Designing an antibody Fv against a DUF3617 family protein

This site on a DUF3617 family protein from Erythrobacteraceae mixes greasy, polar and charged side chains across strands and a neighbouring helix. An antibody must cover it without leaving buried polar groups short of partners. Every structure and binding outcome here is computed, not measured.

Target: MLAALLTLIAAQFDPGAPLTGQFDGTCLYPETLRERAEGDNLVTCNRVTVDDKGIVFASRSWGVRMRFSGTFEGDRMTVTSIAGRNGEQVEARGTCQIYYANEEVSTIACTAIAHGRAHLANFVVSRL

Starting Fv, the first running best: VH: EVTLKESGPALVKPTQTLTLTCTFSGFSLSDDVVAAGWIRQPPGKALEWLANILSERFKLYNPSLKNRLTISKDTSKNQVVLTMTNMDPVDTATYYCARIEGFQLAVWGQGTMVTVSS VL: DIQMTQSPSSLSASVGDRVTITCLASEDIGNHFAWYQQKPGKAPKLLIYAASKLQSGVPSRFSGSGSGTDYTLTISSLQPEDFATYYCQQNIFFLVTFGGGTKVEIK

In silico complex, binder last:
Amino acid sequence: MLAALLTLIAAQFDPGAPLTGQFDGTCLYPETLRERAEGDNLVTCNRVTVDDKGIVFASRSWGVRMRFSGTFEGDRMTVTSIAGRNGEQVEARGTCQIYYANEEVSTIACTAIAHGRAHLANFVVSRL
Amino acid sequence: EVTLKESGPALVKPTQTLTLTCTFSGFSLSDDVVAAGWIRQPPGKALEWLANILSERFKLYNPSLKNRLTISKDTSKNQVVLTMTNMDPVDTATYYCARIEGFQLAVWGQGTMVTVSS
Amino acid sequence: DIQMTQSPSSLSASVGDRVTITCLASEDIGNHFAWYQQKPGKAPKLLIYAASKLQSGVPSRFSGSGSGTDYTLTISSLQPEDFATYYCQQNIFFLVTFGGGTKVEIK
């Protein structure tokens, strides 16, 4: 009866400030994108954490998969670095965007290029 | 200020391969920080997306055309190049390149008209 | 494959009218959605991204709304320079589909 479920913290809708919170869900990609991807082009995840300095895509079982770091302006973050599973921060350029449906976070998407390699993340929030 | 200009042949015969170039001004592709796409529009018809290049090792194509399309960057010439094989009169269209900013096709070239006929 | 169905295909309106254009996606696209304006003989111009956010330099009479599968572009008071064709676009997963377009003619 865990009820409780309580819940992972639902993100608050605030278009003027970055959201802070933790979300459960899945990183999802269509087959045509998966067919073209190599190595770590596509981030795998089932949890995302957002704070004022970055967005962390993680597996509840295996920990951090990719951190995108940068500067928020509203619900958009300009990416300046990334760090993979080894934690080593690498200069990067890209963008993250937080998307909403019904005033709740719906998806969180990032793209970044580091050393000529593209890294994409597309996280879909699970609804209870 | 980034601007884009498409160039290529105005007339192509059926079965030939079309090669279009998109030249960037005001920004260098050597840093590989610019993603780009190609879109076409047959006369009087809707826009149709063709391809995006995110990096030289990560490219996306319209699934219905993927066997005919190749997109690449030529950083020495500051260009993005599209190749489309086996042209047919139904491929007659204006072809646009566009810069992707964030997730959107934010800056477009003026377009180049390509006619496919005998 | 995600299809975008845009309606109406054309409309005529007078300067000052409120104009509404709709776009339906074949599945939930989570506001990965944009509106473009194309004037005759010109390249398209991005108006609205992420369903409701105005691109820089776009007049405030343009607004976007909707979520899930249903999206709307509204022009609150039509101006002569708004004569154009408007396209909706989804880009979830970086794969792009455009709607069929709505031609707006000013009387």

Numbering is sequential along each chain. Binder residues are marked heavy-chain or light-chain; all others are the target's.

Q: Consider heavy-chain Asp32→Phe and Leu60→Tyr with light-chain Lys53→Thr. Do they raise, lower or preserve binding?

A: They preserve predicted binding and are not kept. Heavy-chain Tyr60 rests on Leu33 as leucine did, and heavy-chain Phe32 reaches Arg93. That gain may offset the lost light-chain salt bridge to Asp75, though the pose also shifts.

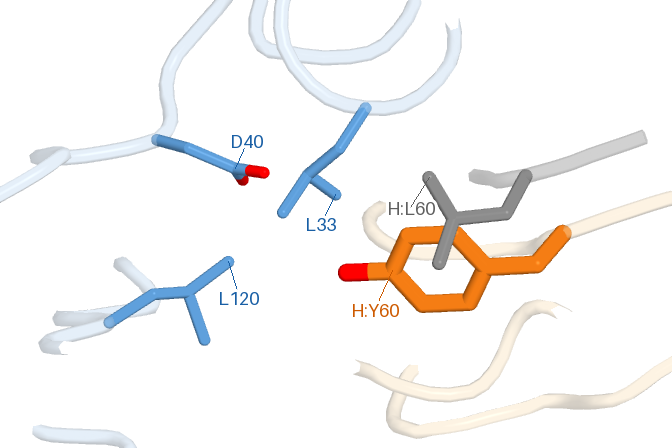
Heavy-chain Leu60→Tyr, old side chain gray and new orange, with target Leu33, Asp40 and Leu120 in blue. Each close-up shows one of several predicted models, with close polar atoms joined by dashes; some don't hold up in repeat predictions, and the text doesn't count them.

Q: Would heavy-chain Gln104→Glu hurt the binder's grip?

A: No, predicted binding improves greatly, making this the running best. A hydrogen bond to Arg76 becomes a salt bridge. Glutamate keeps glutamine's shape while adding a charge opposite to arginine's, which probably explains the gain.

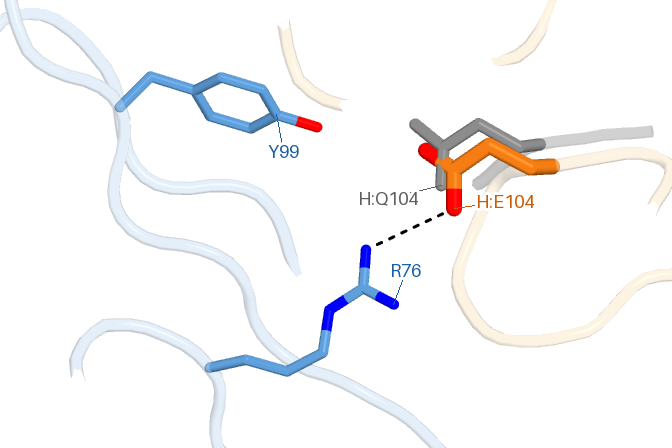
Heavy-chain Gln104→Glu with target Arg76 and Tyr99.

Q: What does light-chain His32→Phe do to the interaction?

A: It loosens the modelled interaction sharply and is dropped. Histidine lies against Tyr99 and hydrogen-bonds to Thr107. Phenylalanine cannot form that bond, a plausible cause, although the variant cannot be placed reliably.

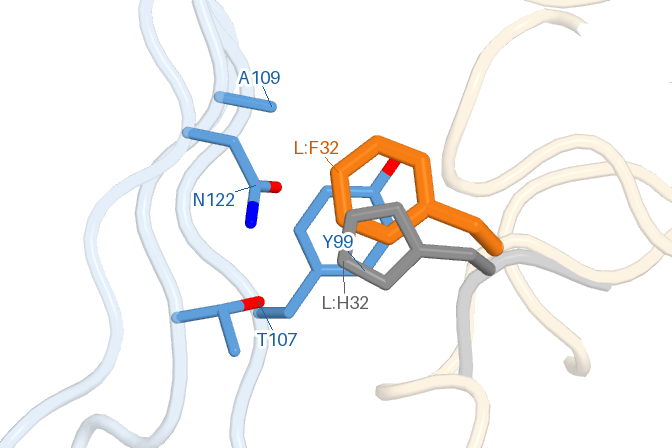
Light-chain His32→Phe, overlaid on the earlier pose, with target Tyr99 and Thr107.

Q: Is the variant with heavy-chain Asp32→Ser and Phe103→Pro plus light-chain His32→Phe poorer than the running best?

A: Yes, it is predicted to be far poorer, and its pose is uncertain. Proline removes the ring covering Thr95, Gln97 and Ala109 through Thr111, but the light-chain edit alone could explain the loss.

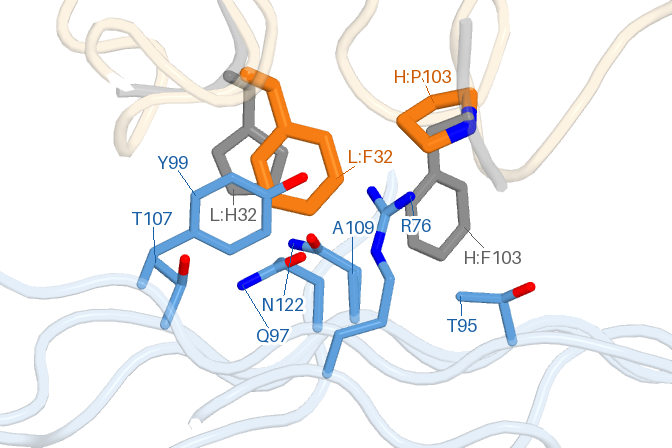
Heavy-chain Phe103→Pro and light-chain His32→Phe, overlaid on the earlier pose, with target Thr95, Gln97 and Tyr99.

Q: Take heavy-chain Ala35→Ile and Ser55→Thr with light-chain Gly30→His. Does binding rise, fall or hold?

A: Predicted binding rises, and all three carry forward. Both new heavy-chain side chains reach Ile113, while light-chain His30 hydrogen-bonds to Ser106 and touches Thr107. The larger residues probably fill unused space, though their contributions cannot be separated.

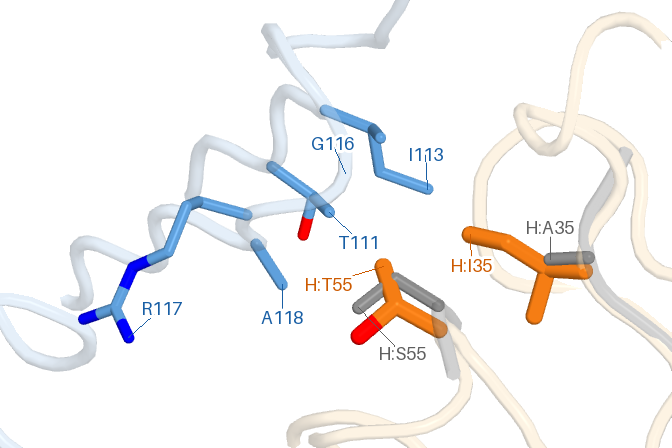
Heavy-chain Ser55→Thr and Ala35→Ile with target Ile113 and Gly116.

Q: Would heavy-chain Leu54→Gln and Phe58→Leu with light-chain Ala50→Tyr weaken the grip?

A: Yes, predicted binding is much weaker. Both heavy-chain positions leave Ala118 and Leu120, the ring's contacts with Leu33 and Arg36 vanish, and the pose moves. New hydrogen bonds from light-chain Tyr50 to Ser106 and Thr107 apparently cannot replace that hydrophobic cover.

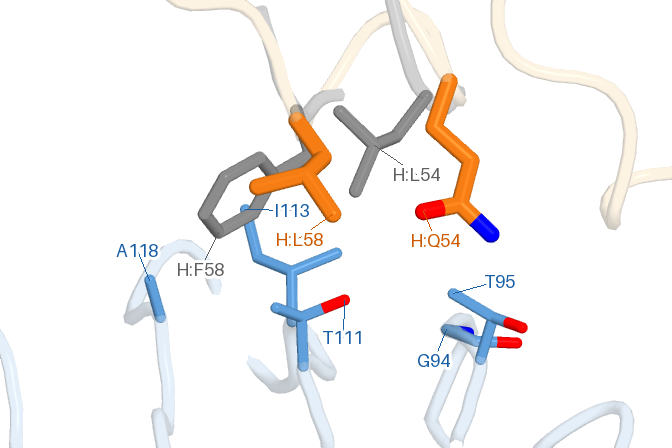
Heavy-chain Phe58→Leu and Leu54→Gln, old binder overlaid on the new pose, with target Thr111, Ile113 and Ala118.

Q: What do heavy-chain Arg57→Tyr, Gly102→Asp and Phe103→Ser do to the interaction?

A: They loosen it greatly in the model. Heavy-chain Asp102 gains a salt bridge to Arg76, but the bridge to Glu38 goes, and serine abandons Thr95, Gln97, Ala109 and Cys110. Uncovering these strands is a likely cost.

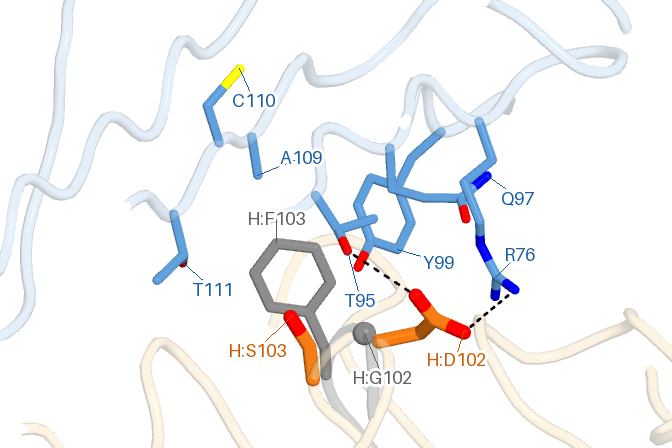
Heavy-chain Phe103→Ser and Gly102→Asp with target Arg76, Thr95 and Ala109.

Q: Is the light-chain Phe93→Thr variant a poorer binder than the running best?

A: No, it is predicted to be equivalent, and is not kept. Threonine trades broad contact around Leu33 and Leu120 for Pro30. Light-chain Phe94 picks up Ala121 and Asn122, perhaps compensating.

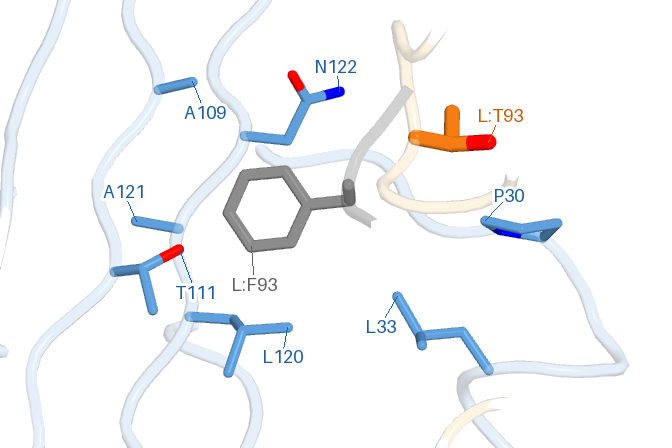
Light-chain Phe93→Thr with target Pro30, Leu33 and Leu120.

Q: Consider heavy-chain Lys59→Arg with light-chain Lys53→Arg and Phe93→Met. Do they raise, lower or preserve binding?

A: They raise predicted binding and join the running best. Light-chain Met93 swaps Ala109 for Tyr29, light-chain Arg53 keeps the Asp75 bridge, and heavy-chain Arg59 loses a backbone hydrogen bond to Arg36. Flexible methionine may fit better, but these contacts reveal no clear cause.

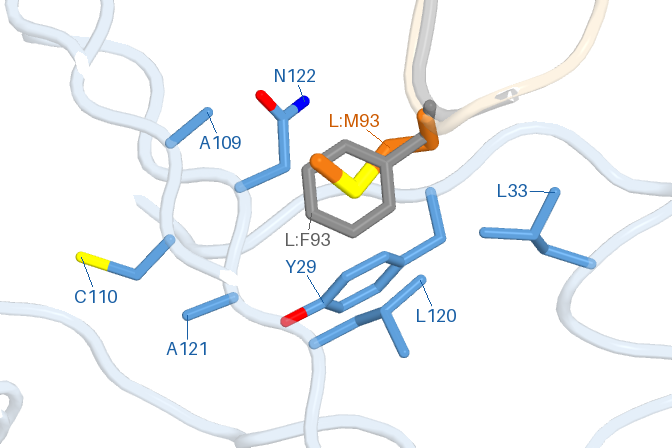
Light-chain Phe93→Met with target Tyr29, Leu33 and Leu120.

Q: Would light-chain Ala50→Tyr, Met93→Asp and Leu95→Ser hurt the grip?

A: Yes, predicted binding falls steeply. Aspartate hydrogen-bonds to Thr32 but leaves methionine's largely greasy patch, and serine gives up Pro30 and Thr32. Lost packing is a likely cause, though the bulky tyrosine may contribute, since both variants carrying it change pose.

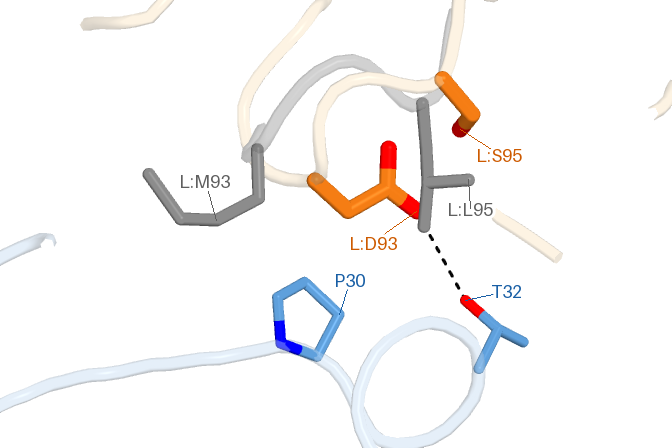
Light-chain Met93→Asp and Leu95→Ser, old binder overlaid on the new pose, with target Pro30 and Thr32.

Q: What does heavy-chain Asp32→Ser do to the interaction?

A: Nothing notable; the predicted interaction holds, and the running best stands. Neither residue makes lasting contact with the target in this design.

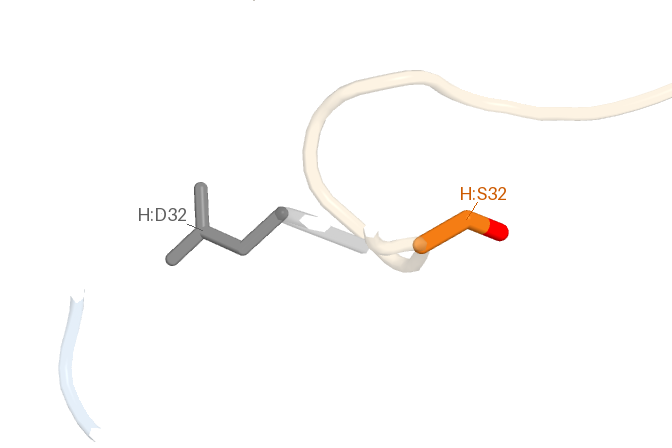
Heavy-chain Asp32→Ser, old binder overlaid on the new pose, with no target residue near enough to draw.

Q: Is the heavy-chain Arg57→His variant a poorer binder?

A: No, it is computed to be equivalent, and is not adopted. Arginine pairs with Glu38 but also sits near the positive Arg117. Histidine engages neither, so lost attraction and relieved repulsion may cancel.

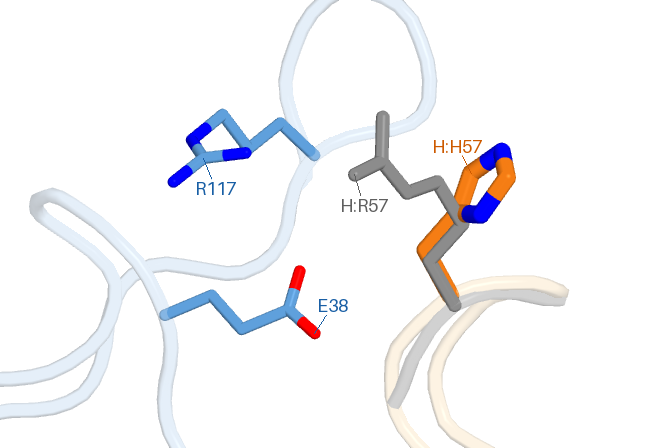
Heavy-chain Arg57→His with target Glu38 and Arg117.

Q: Take heavy-chain Leu54→Tyr with light-chain Tyr49→Arg and Ile92→Trp. Does binding rise, fall or hold?

A: Predicted binding holds, and none is kept. Heavy-chain Tyr54 still covers Ala118 and Leu120, and light-chain Trp92 reaches Thr107, Asn122 and Val124. Light-chain Arg49 hydrogen-bonds to Gln97 but brings positive charge beside Arg76, possibly offsetting any gains.

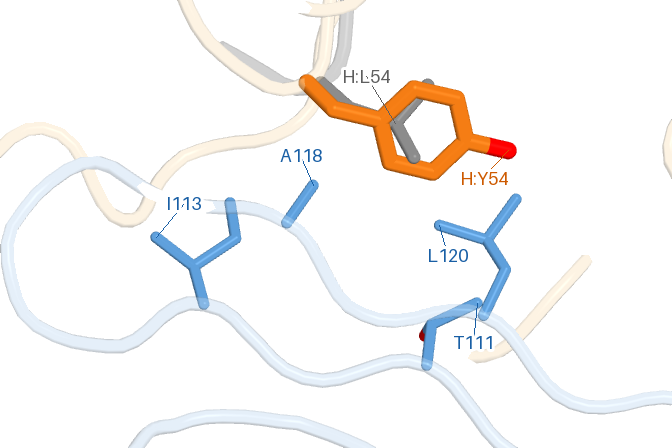
Heavy-chain Leu54→Tyr with target Ala118 and Leu120.

Q: Would heavy-chain Thr55→Met with light-chain Asn31→Val and Met93→Tyr weaken the grip?

A: Yes, binding is expected to weaken. Valine cannot keep asparagine's hydrogen bond to the Tyr100 backbone, heavy-chain Met55 loses Gly116 and Arg117, and light-chain Tyr93 moves off Leu33 and Leu120. Any of these could be responsible.

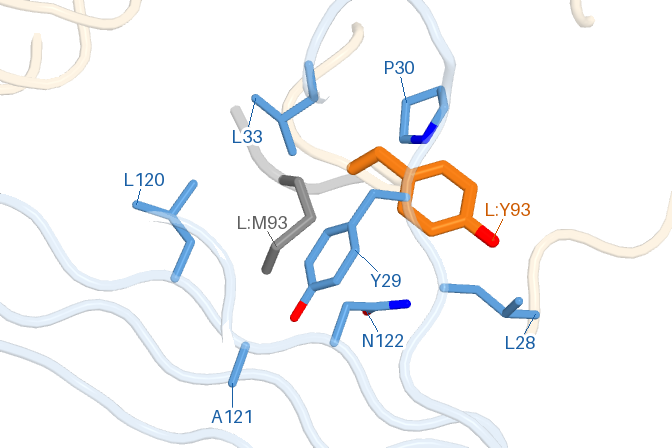
Light-chain Met93→Tyr with target Tyr29, Pro30 and Leu120.

Q: What do light-chain His30→Gly, Arg53→Lys and Met93→Phe do to the interaction?

A: They loosen the predicted interaction. With these starting residues restored, the Asp75 bridge survives, but the Ser106 hydrogen bond and methionine's Tyr29 contact disappear. Either loss may matter.

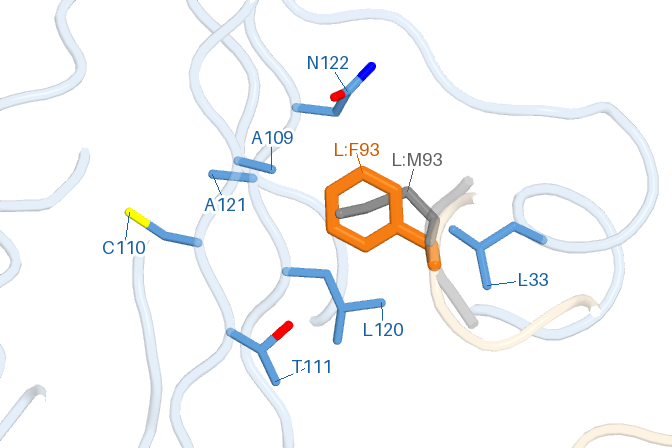
Light-chain Met93→Phe with target Leu33, Ala109 and Leu120.

Q: Is the variant with heavy-chain Tyr61→Glu and Phe103→Met plus light-chain Arg53→Val poorer than the running best?

A: No, it is modelled as equivalent, and is not kept. Methionine covers much the same strand surface as phenylalanine. A new salt bridge from heavy-chain Glu61 to Arg36 may balance the one lost at Asp75.

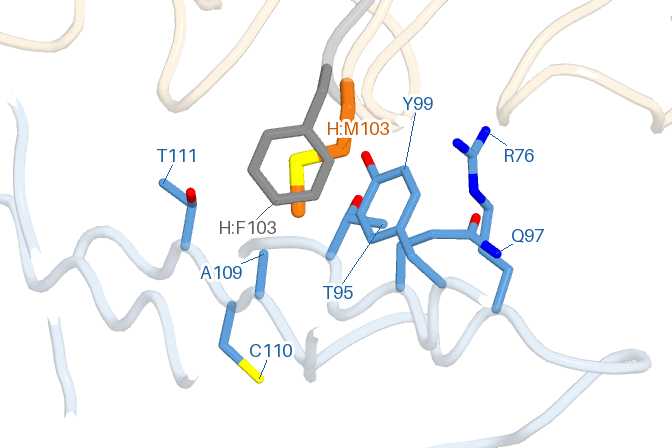
Heavy-chain Phe103→Met with target Thr95, Gln97 and Ala109.

Q: Consider heavy-chain Asp32→Ser with light-chain Arg53→Lys and Met93→Leu. Do they raise, lower or preserve binding?

A: They preserve predicted binding, leaving the running best unchanged. Serine has no steady partner, lysine still pairs with Asp75, and the similarly greasy leucine retains most of methionine's contacts, including Tyr29.

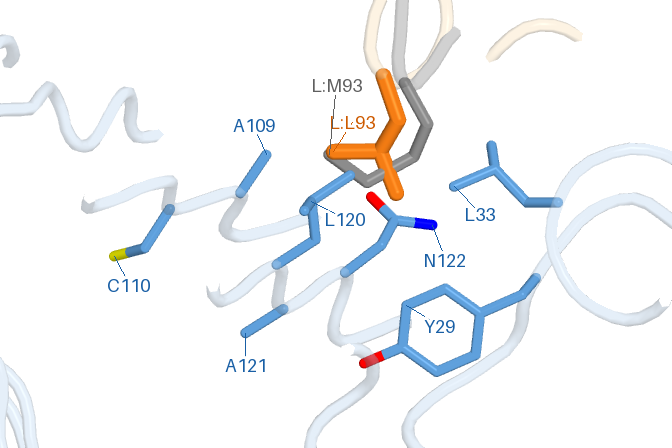
Light-chain Met93→Leu with target Tyr29, Leu33 and Leu120.

The best design overall carries heavy-chain Ala35→Ile, Ser55→Thr, Lys59→Arg and Gln104→Glu with light-chain Gly30→His, Lys53→Arg and Phe93→Met. It is predicted to bind far better than the start, through a confidently modelled interface.

Final Fv: VH: EVTLKESGPALVKPTQTLTLTCTFSGFSLSDDVVIAGWIRQPPGKALEWLANILTERFRLYNPSLKNRLTISKDTSKNQVVLTMTNMDPVDTATYYCARIEGFELAVWGQGTMVTVSS VL: DIQMTQSPSSLSASVGDRVTITCLASEDIHNHFAWYQQKPGKAPKLLIYAASRLQSGVPSRFSGSGSGTDYTLTISSLQPEDFATYYCQQNIMFLVTFGGGTKVEIK

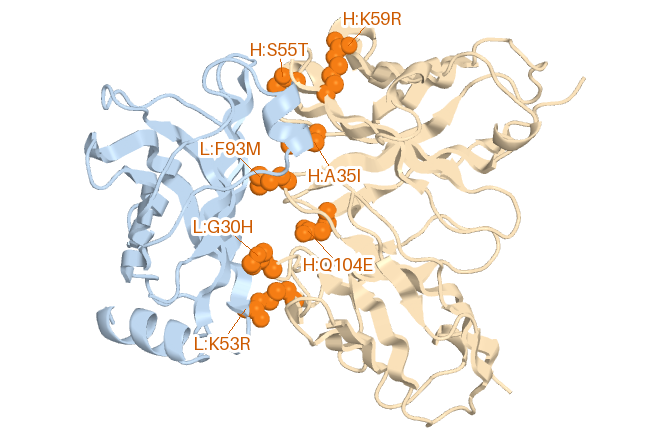
The final complex, target pale blue and binder pale orange, with side chains changed from the start as orange spheres.

The predictions most clearly favor glutamate at heavy-chain 104, facing Arg76, and histidine at light-chain 32, against Tyr99 and Thr107. Single edits support both.

Grouped edits suggest large hydrophobic side chains at heavy-chain 54 and 58 over Ala118 and Leu120, phenylalanine or methionine at heavy-chain 103, and isoleucine and threonine at heavy-chain 35 and 55 around Ile113. They also favor hydrogen-bonding residues at light-chain 30 and 31, and methionine or leucine at light-chain 93, although threonine matches phenylalanine there. The salt bridges to Glu38 and Asp75 appear negotiable.

The predictions argue against phenylalanine at light-chain 32, and against combinations that trade broad hydrophobic cover for small or polar side chains, even when these add hydrogen bonds or a salt bridge.